# Substitutions in an antibody against a helix-turn-helix protein

The target was a DNA-binding helix-turn-helix protein from *Lentilactobacillus hilgardii*.

Target sequence: MIDTNYIKQLRIENHYSQIELSRILGFKTAEKYSRRENGIYNFKAQEIFLLAKFYGIPMEKFFTRKCANSEQIAAKSN

Starting antibody Fv, numbered sequentially along each chain: VH: QVQLQQSGADLVRPGASVKLSCTASGFTVTVYYIHWVKQRPEQGLEWIGRIDPSSGSTKYAPKFQDKATLTADTSSNTAYLQLSSLTSEDTAVYYCGRIFNQPSWGQGTTLTVSS VL: DIVMTQSQKLMSTSVGDRVSITCKASQIVDKFVAWYQQKPGQSPKPLIYLASIRYTGVPDRFTGSGSGTDFTLTINNVQSDDLADYFCLQDLYSSYTFGAGTKLELK

The predicted pose of the binder on its target:
Amino acid sequence: MIDTNYIKQLRIENHYSQIELSRILGFKTAEKYSRRENGIYNFKAQEIFLLAKFYGIPMEKFFTRKCANSEQIAAKSN
Amino acid sequence: QVQLQQSGADLVRPGASVKLSCTASGFTVTVYYIHWVKQRPEQGLEWIGRIDPSSGSTKYAPKFQDKATLTADTSSNTAYLQLSSLTSEDTAVYYCGRIFNQPSWGQGTTLTVSS
Amino acid sequence: DIVMTQSQKLMSTSVGDRVSITCKASQIVDKFVAWYQQKPGQSPKPLIYLASIRYTGVPDRFTGSGSGTDFTLTINNVQSDDLADYFCLQDLYSSYTFGAGTKLELK
Repeated sequence: MIDTNYIKQLRIENHYSQIELSRILGFKTAEKYSRRENGIYNFKAQEIFLLAKFYGIPMEKFFTRKCANSEQIAAKSN
Repeated sequence: QVQLQQSGADLVRPGASVKLSCTASGFTVTVYYIHWVKQRPEQGLEWIGRIDPSSGSTKYAPKFQDKATLTADTSSNTAYLQLSSLTSEDTAVYYCGRIFNQPSWGQGTTLTVSS
Repeated sequence: DIVMTQSQKLMSTSVGDRVSITCKASQIVDKFVAWYQQKPGQSPKPLIYLASIRYTGVPDRFTGSGSGTDFTLTINNVQSDDLADYFCLQDLYSSYTFGAGTKLELK
């Protein structure tokens, strides 16, 4: 599952507009990006790959694995 | 005010090892890949590899697989490049940074290997 | 490894000219090419990413083009501040690879 809240946070923290990111993803309109960031329409795998490249962030960080990963990490740490 | 501060110039003998450091300020190193690049005047720029400091996961260019070891210390917000079995071919400037968009490059560390 | 070939090592130009620096990939890299500028004693400065998108703060006279294997950095209205080394980088496949560079100098 794609972590759209994290994607929004990254954009705001890095001072990008939705228009700028829609250009990076090859969208003709900012509305296409806005729909995806707000969870109305799903990001495609290629779009997540481009975001990961754009930010220089490991691609896996754009996905929610919260409950399973947090429990696995906590169990290993204990 | 994202910065990467690299360790100072070093002069070493062939056969030794060296560990170069790259300390981030203005961002948490665990968020991004940290890349290392070698530059020689006649050879240009060469990508050495990358590390995800949060997991310790690394990837190396084949040429550097047996030469370089990338590590990180998240508590000090620092990434490291260790170079082993040094030869004159390792004389270069070494950069750390975020390579793709929004790059933040360190100032470079000059390594001289002299017999 | 993917070889990035910059066929011109040295280019001479005059202020106000238009120059084109080329870079050819040994395999298809789609649009995953970046361009860097480097002046003596400085770290490389990014100019272009994704073949054609300028990094923030890069003057409009720098334009990038190409897709697949053939890429071009064009500098319109060359200024004296543009005299530097220019490198392409493919950043689709690790190991990421740089071109050998093109030095731009005044006639």

All structures and binding effects described here were computed, not measured.

## Mutant 1

Heavy-chain Tyr32→Phe with light-chain Phe32→Ala/Asp91→Val was predicted to bind more weakly than the starting antibody, which remained the working design. Originally, heavy-chain Tyr32 lay against target Ile57, light-chain Phe32 covered target Phe49 and Leu50, and the light-chain Asp91 backbone hydrogen-bonded to target Lys53. The mutant could not be placed reliably on the target. Losing the light-chain ring may have cost hydrophobic contact, but the three effects were inseparable.

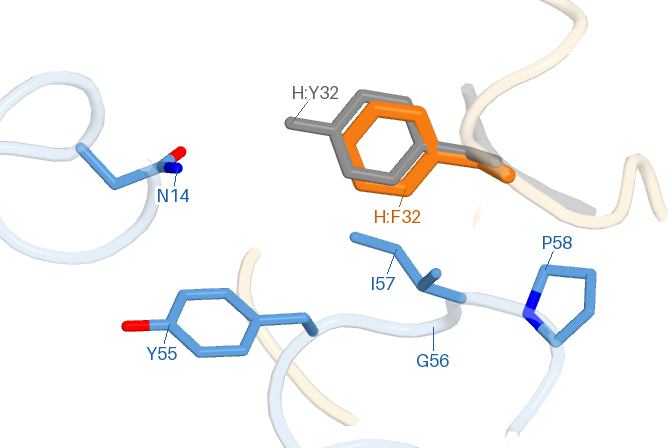
Heavy-chain Tyr32→Phe is overlaid on the earlier pose, with the old side chain gray, the new one orange, and target residues including Tyr55 and Ile57 blue. Only one of the repeated predictions is pictured each time, with dashes for its possible hydrogen bonds; some don't hold up in repeat predictions, and the text doesn't count them.

## Mutant 2

Heavy-chain Asp52→Leu/Ser54→Lys was expected to reduce affinity greatly. Both original residues engaged target Lys61, the aspartate through a salt bridge and the serine through a hydrogen bond. No dependable complex emerged, plausibly because the substitutions removed that lysine's counter-charge and set another positive charge beside it.

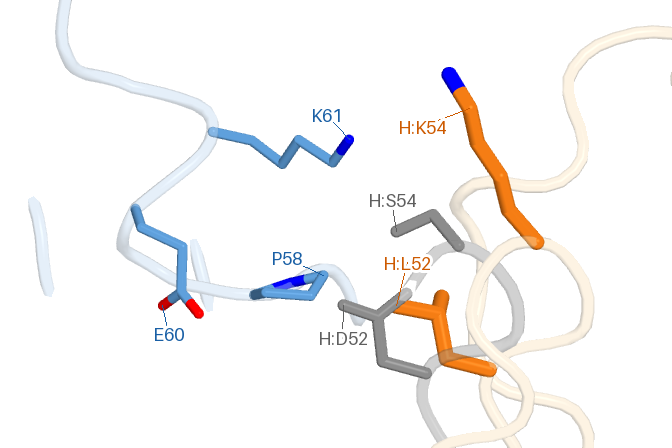
Heavy-chain Asp52→Leu/Ser54→Lys is shown with target Pro58, Glu60 and Lys61.

## Mutant 3

Heavy-chain Tyr32→Val came out far behind in the prediction. Tyrosine had rested on target Ile57, whereas the mutant's binding mode was uncertain. This single substitution suggested that a short, branched side chain could not replace the broad ring, despite being hydrophobic.

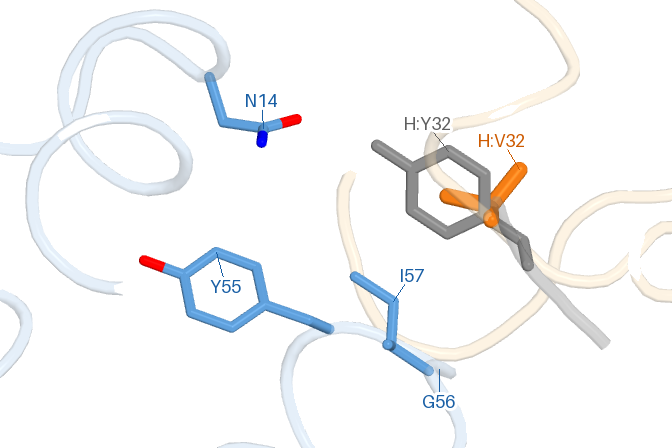
Heavy-chain Tyr32→Val is shown with target Asn14, Tyr55 and Ile57.

## Mutant 4

For heavy-chain Tyr33→Trp with light-chain Ile53→Val, the predicted effect was strongly negative. Heavy-chain Tyr33 had shared a backbone hydrogen bond with target Gly56 and lain along Ile57 and Pro58, while light-chain Ile53 met target Ile24. Tryptophan may have crowded one site, or valine underfilled the other, but there was no trustworthy model to tell.

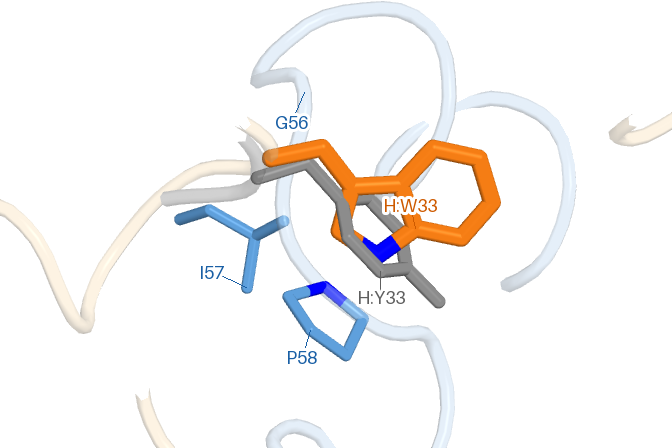
Heavy-chain Tyr33→Trp is overlaid on the earlier pose beside target Gly56, Ile57 and Pro58.

## Mutant 5

With heavy-chain Val31→Tyr/Asp52→Glu, the modelled interaction got much weaker. The valine had touched target Ile57, and the aspartate had sat against target Pro58 while pairing with Lys61. The new contacts were unresolved. Since glutamate preserved the charge, its extra length or the tyrosine's bulk were possible causes.

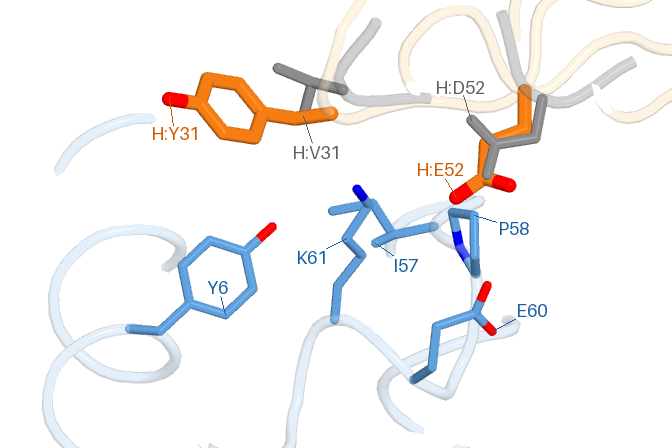
Heavy-chain Val31→Tyr/Asp52→Glu appears with target Tyr6, Ile57, Pro58 and Lys61.

## Mutant 6

Light-chain Tyr49→Phe was predicted to bind more tightly and became the working design. The framework tyrosine had contacted target Ile24 and Phe54. In this model, phenylalanine kept only the Phe54 contact, and light-chain Leu50 also parted from target Ile24. Those losses did not explain the gain, though removing a hydroxyl could have made the ring easier to bury against a nonpolar surface.

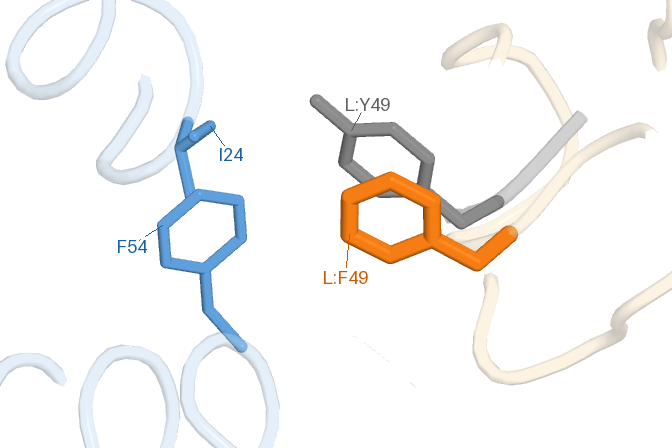
Light-chain Tyr49→Phe is shown with target Ile24 and Phe54.

## Mutant 7

Heavy-chain Tyr32→Asn fell far behind the new working design in the prediction. Asparagine hydrogen-bonded to the backbone of target Tyr55, but both it and heavy-chain Val31 were out of contact with target Ile57. The polar bond apparently could not repay the lost packing. As with valine, the result pointed to a need for a large side chain here.

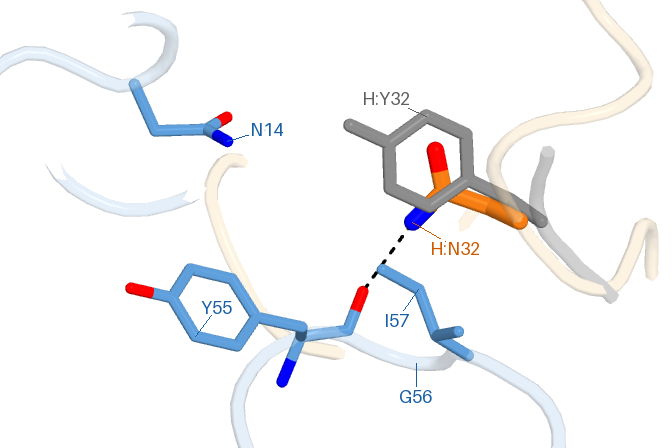
Heavy-chain Tyr32→Asn appears beside target Tyr55, Gly56 and Ile57.

## Mutant 8

Heavy-chain Val31→Glu/Lys59→Tyr/Asn101→Met was expected to reduce affinity sharply. In the working design, heavy-chain Asn101 hydrogen-bonded to target Asn14 and Tyr16, and its backbone paired with that of target Phe54. Heavy-chain Val31 touched target Ile57, while heavy-chain Lys59 had no persistent partner. The mutant found no convincing orientation. A charge beside the isoleucine, or methionine's length and lack of polarity, may have contributed.

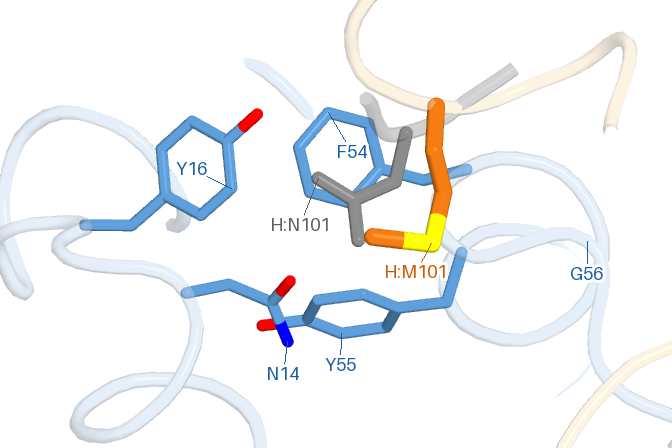
Heavy-chain Asn101→Met is shown with target Asn14, Tyr16 and Phe54.

## Mutant 9

Heavy-chain Asp52→Trp with light-chain Ile53→Tyr/Ser94→Tyr was predicted to bind much more weakly. Tryptophan could not reproduce the salt bridge to target Lys61. One tyrosine added bulk where isoleucine had met target Ile24, and the other replaced a serine without regular target contact. The complex was too uncertain to interpret, although all three mutants replacing heavy-chain Asp52 had now fared badly.

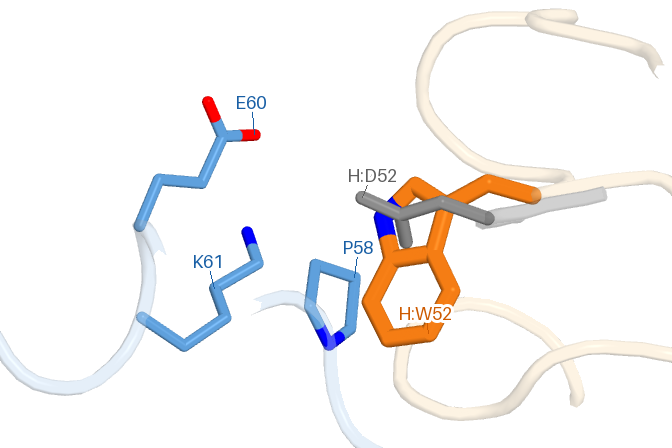
Heavy-chain Asp52→Trp appears with target Pro58, Glu60 and Lys61.

## Mutant 10

The predicted effect of heavy-chain Tyr33→Ile/Ser54→Asp/Asn101→Leu was negative. Isoleucine kept the backbone bond to target Gly56 but no longer reached Ile57. Aspartate turned the hydrogen bond with target Lys61 into a salt bridge, while heavy-chain Thr30 lost its backbone bond to that lysine. Leucine lay among target Tyr16, Phe54 and Tyr55 without the asparagine's hydrogen bonds. Together, the losses seemed to outweigh the added charge pair.

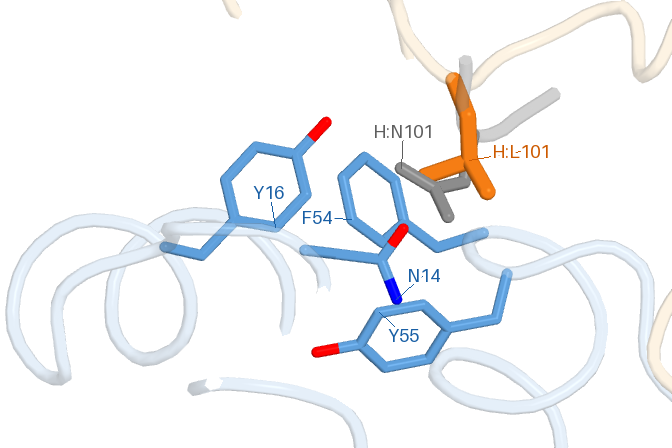
Heavy-chain Asn101→Leu is shown with target Asn14, Tyr16, Phe54 and Tyr55.

## Mutant 11

Heavy-chain Asn101→Ser with light-chain Leu92→Tyr came out ahead in the prediction, and both substitutions were carried forward. Serine gave up the hydrogen bonds to target Asn14 and Tyr16 but added one to the backbone of target Phe54. Heavy-chain Arg98 now bonded to target Asn14, and heavy-chain Tyr32 reached target Leu10.

The new light-chain tyrosine left target Phe49 and only grazed Lys53, which lost its bond to light-chain Tyr96. The smaller serine may have let the heavy-chain loops settle better, but neither substitution was tested alone.

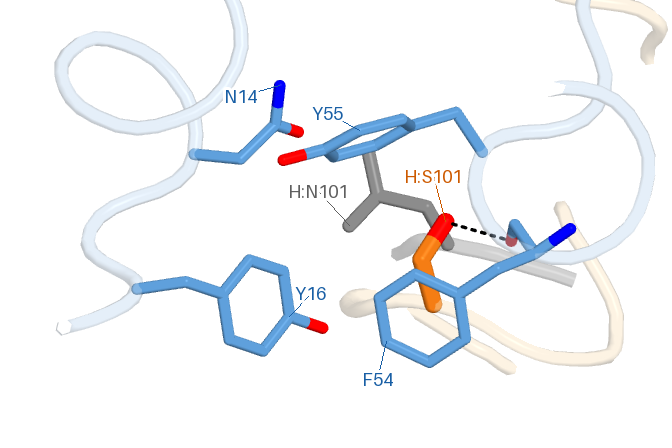
Heavy-chain Asn101→Ser appears with target Asn14, Tyr16, Phe54 and Tyr55.

## Mutant 12

With light-chain Phe49→Tyr/Ile53→Phe, the modelled interaction got weaker. Both positions kept their target partners, Ile24 and Phe54 for the first and Arg23 and Ile24 for the second. However, the recently gained heavy-chain contacts with target Leu10 and Asn14 disappeared. The result agreed with the earlier preference for phenylalanine at light-chain position 49, although the second substitution could also have mattered.

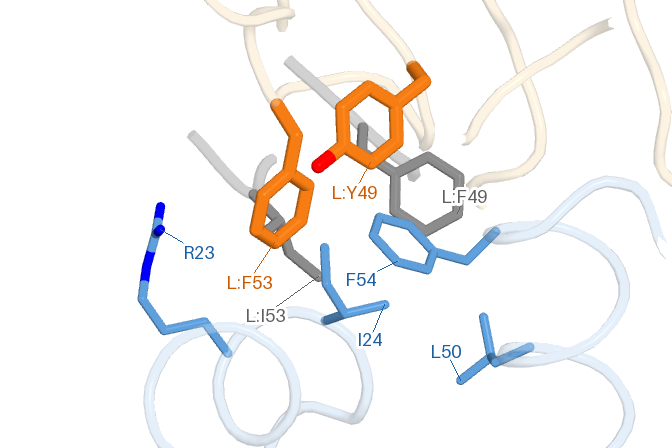
Light-chain Phe49→Tyr/Ile53→Phe is shown with target Arg23, Ile24 and Phe54.

## Mutant 13

Heavy-chain Arg98→Phe/Ser101→Lys with light-chain Phe32→Leu was predicted to bind far more weakly. Replacing the arginine removed its hydrogen bond to target Asn14 and supplied no lasting contact. Lysine engaged target Asn14, His15 and Tyr16 but abandoned the serine's bonds to the Phe54 backbone. Leucine retained target Phe49 and lost Leu50. The new polar contacts apparently could not offset disruption at three sites.

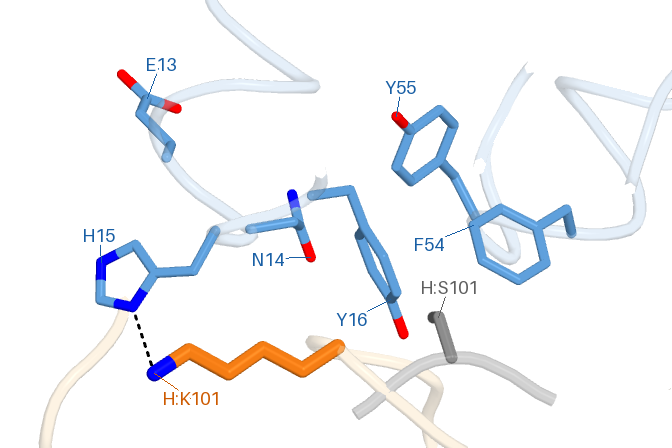
Heavy-chain Ser101→Lys appears with target Asn14, His15, Tyr16 and Phe54.

## Mutant 14

Heavy-chain Val31→Met with light-chain Leu50→Trp was expected to reduce affinity. Methionine exchanged target Ile57 for Tyr6 and Leu10, and tryptophan spread beyond target Leu50 onto Ile24, Lys53 and Phe54. Meanwhile, hydrogen bonds were lost from the heavy-chain Ser101 side chain to the target Phe54 backbone, and from light-chain Thr56 to target Glu20. The larger residues touched more of the target, but perhaps disturbed the fit elsewhere.

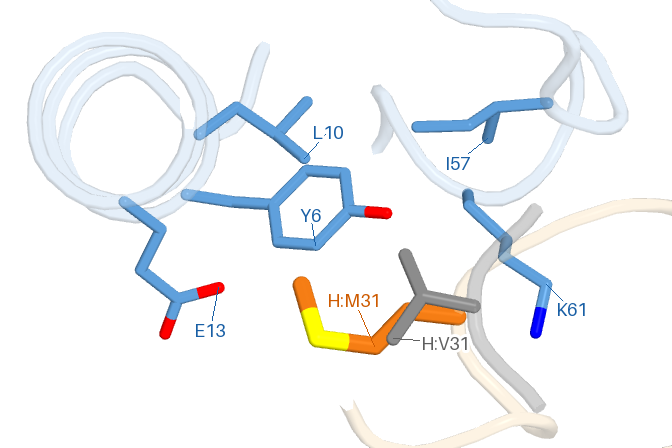
Heavy-chain Val31→Met is shown with target Tyr6, Leu10 and Ile57.

## Mutant 15

Light-chain Leu50→Ser/Ile53→Val had a strongly negative predicted effect. Leucine had rested against target Leu50, and isoleucine against target Arg23 and Ile24. Serine made no consistent contact, and valine merely brushed target Ile24. Shortening both side chains probably left this largely hydrophobic patch poorly covered.

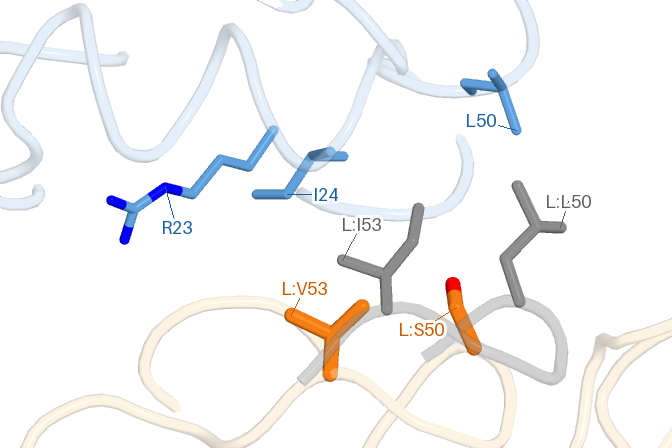
Light-chain Leu50→Ser/Ile53→Val appears with target Arg23, Ile24 and Leu50.

## Mutant 16

Heavy-chain Thr28→Ser/Pro53→Ala/Ile99→Asn was expected to enhance affinity, and all three substitutions entered the working design. None of the original residues had engaged the target consistently. Of their replacements, only asparagine did, hydrogen-bonding to the backbone of target Phe54. Elsewhere, light-chain Asp91 lost a salt bridge to target Lys53. The new bond was a plausible source of the gain, but the other substitutions might have helped through loop shape.

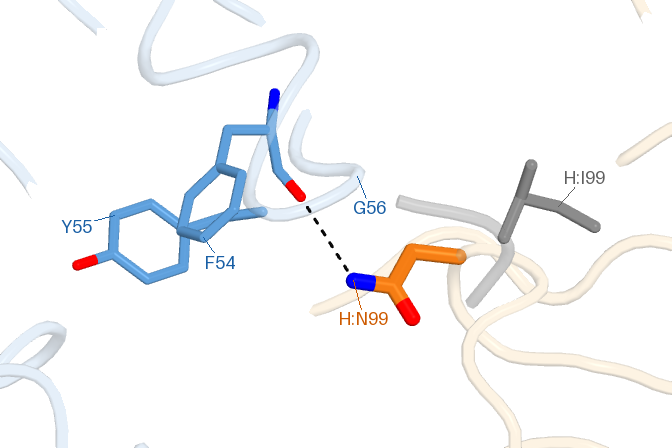
Heavy-chain Ile99→Asn is shown with target Phe54, Tyr55 and Gly56.

## Mutant 17

Heavy-chain Gln102→Lys with light-chain Phe32→Tyr/Phe49→Tyr came out behind in the prediction. Unlike glutamine, lysine lay against target Tyr16 and hydrogen-bonded to it. The light-chain rings kept their target partners: Phe49, Leu50 and Lys53 for position 32, and Ile24 and Phe54 for position 49. These contacts did not account for the decline, though burying the added hydroxyls may have been costly.

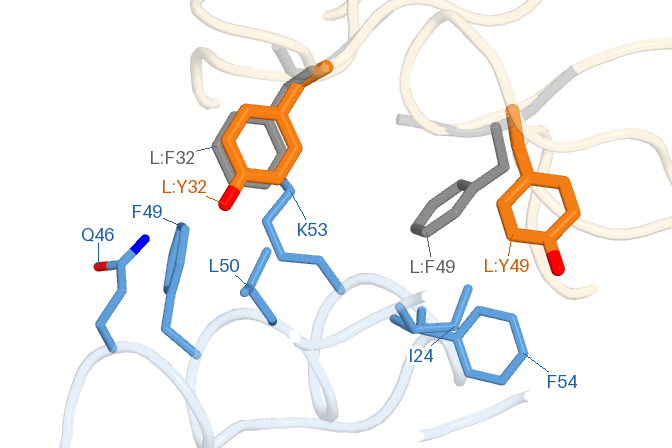
Light-chain Phe32→Tyr/Phe49→Tyr appears with target Ile24, Phe49, Leu50, Lys53 and Phe54.

## The final design and the target's preferences

Mutant 16 was the best design and was predicted to bind far more tightly than the starting antibody, with a confidently modelled interface. It carried heavy-chain Thr28→Ser/Pro53→Ala/Ile99→Asn/Asn101→Ser and light-chain Tyr49→Phe/Leu92→Tyr.

Final sequence: VH: QVQLQQSGADLVRPGASVKLSCTASGFSVTVYYIHWVKQRPEQGLEWIGRIDASSGSTKYAPKFQDKATLTADTSSNTAYLQLSSLTSEDTAVYYCGRNFSQPSWGQGTTLTVSS VL: DIVMTQSQKLMSTSVGDRVSITCKASQIVDKFVAWYQQKPGQSPKPLIFLASIRYTGVPDRFTGSGSGTDFTLTINNVQSDDLADYFCLQDYYSSYTFGAGTKLELK

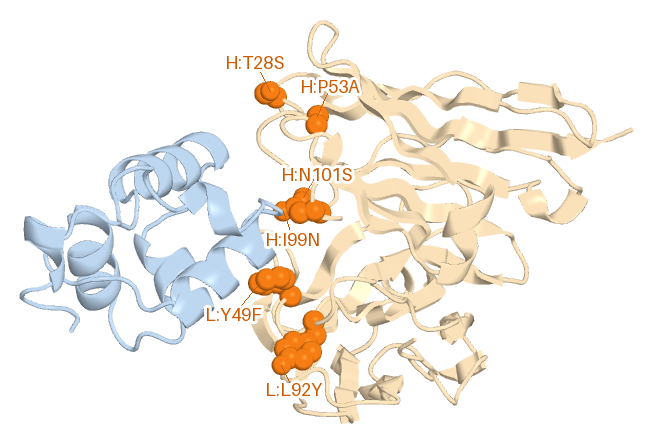
The final complex shows the target in pale blue and the antibody in pale orange, with side chains that differ from the start as orange spheres.

On the heavy chain, the predictions favored Val31, Tyr32 and Tyr33 against the target's Gly56–Pro58 loop, with the clearest evidence for a large ring at position 32. They favored retaining heavy-chain Asp52 and Ser54, which joined the Thr30 backbone around target Lys61. Small polar residues at heavy-chain positions 99 and 101 accompanied gains, and in the final model heavy-chain Asn99 bonded to the target Phe54 backbone and heavy-chain Arg98 to target Asn14.

On the light chain, the predictions favored nonpolar Phe32, Phe49, Leu50 and Ile53 over the helical patch formed by target Ile24, Phe49, Leu50 and Phe54, with the light-chain Asp91 backbone holding target Lys53.

Single substitutions argued against shrinking heavy-chain Tyr32 or keeping a hydroxyl on the ring at light-chain position 49. Less directly, the combined mutants argued against replacing heavy-chain Asp52, placing long side chains at heavy-chain position 101, and either shortening or enlarging light-chain Leu50 and Ile53.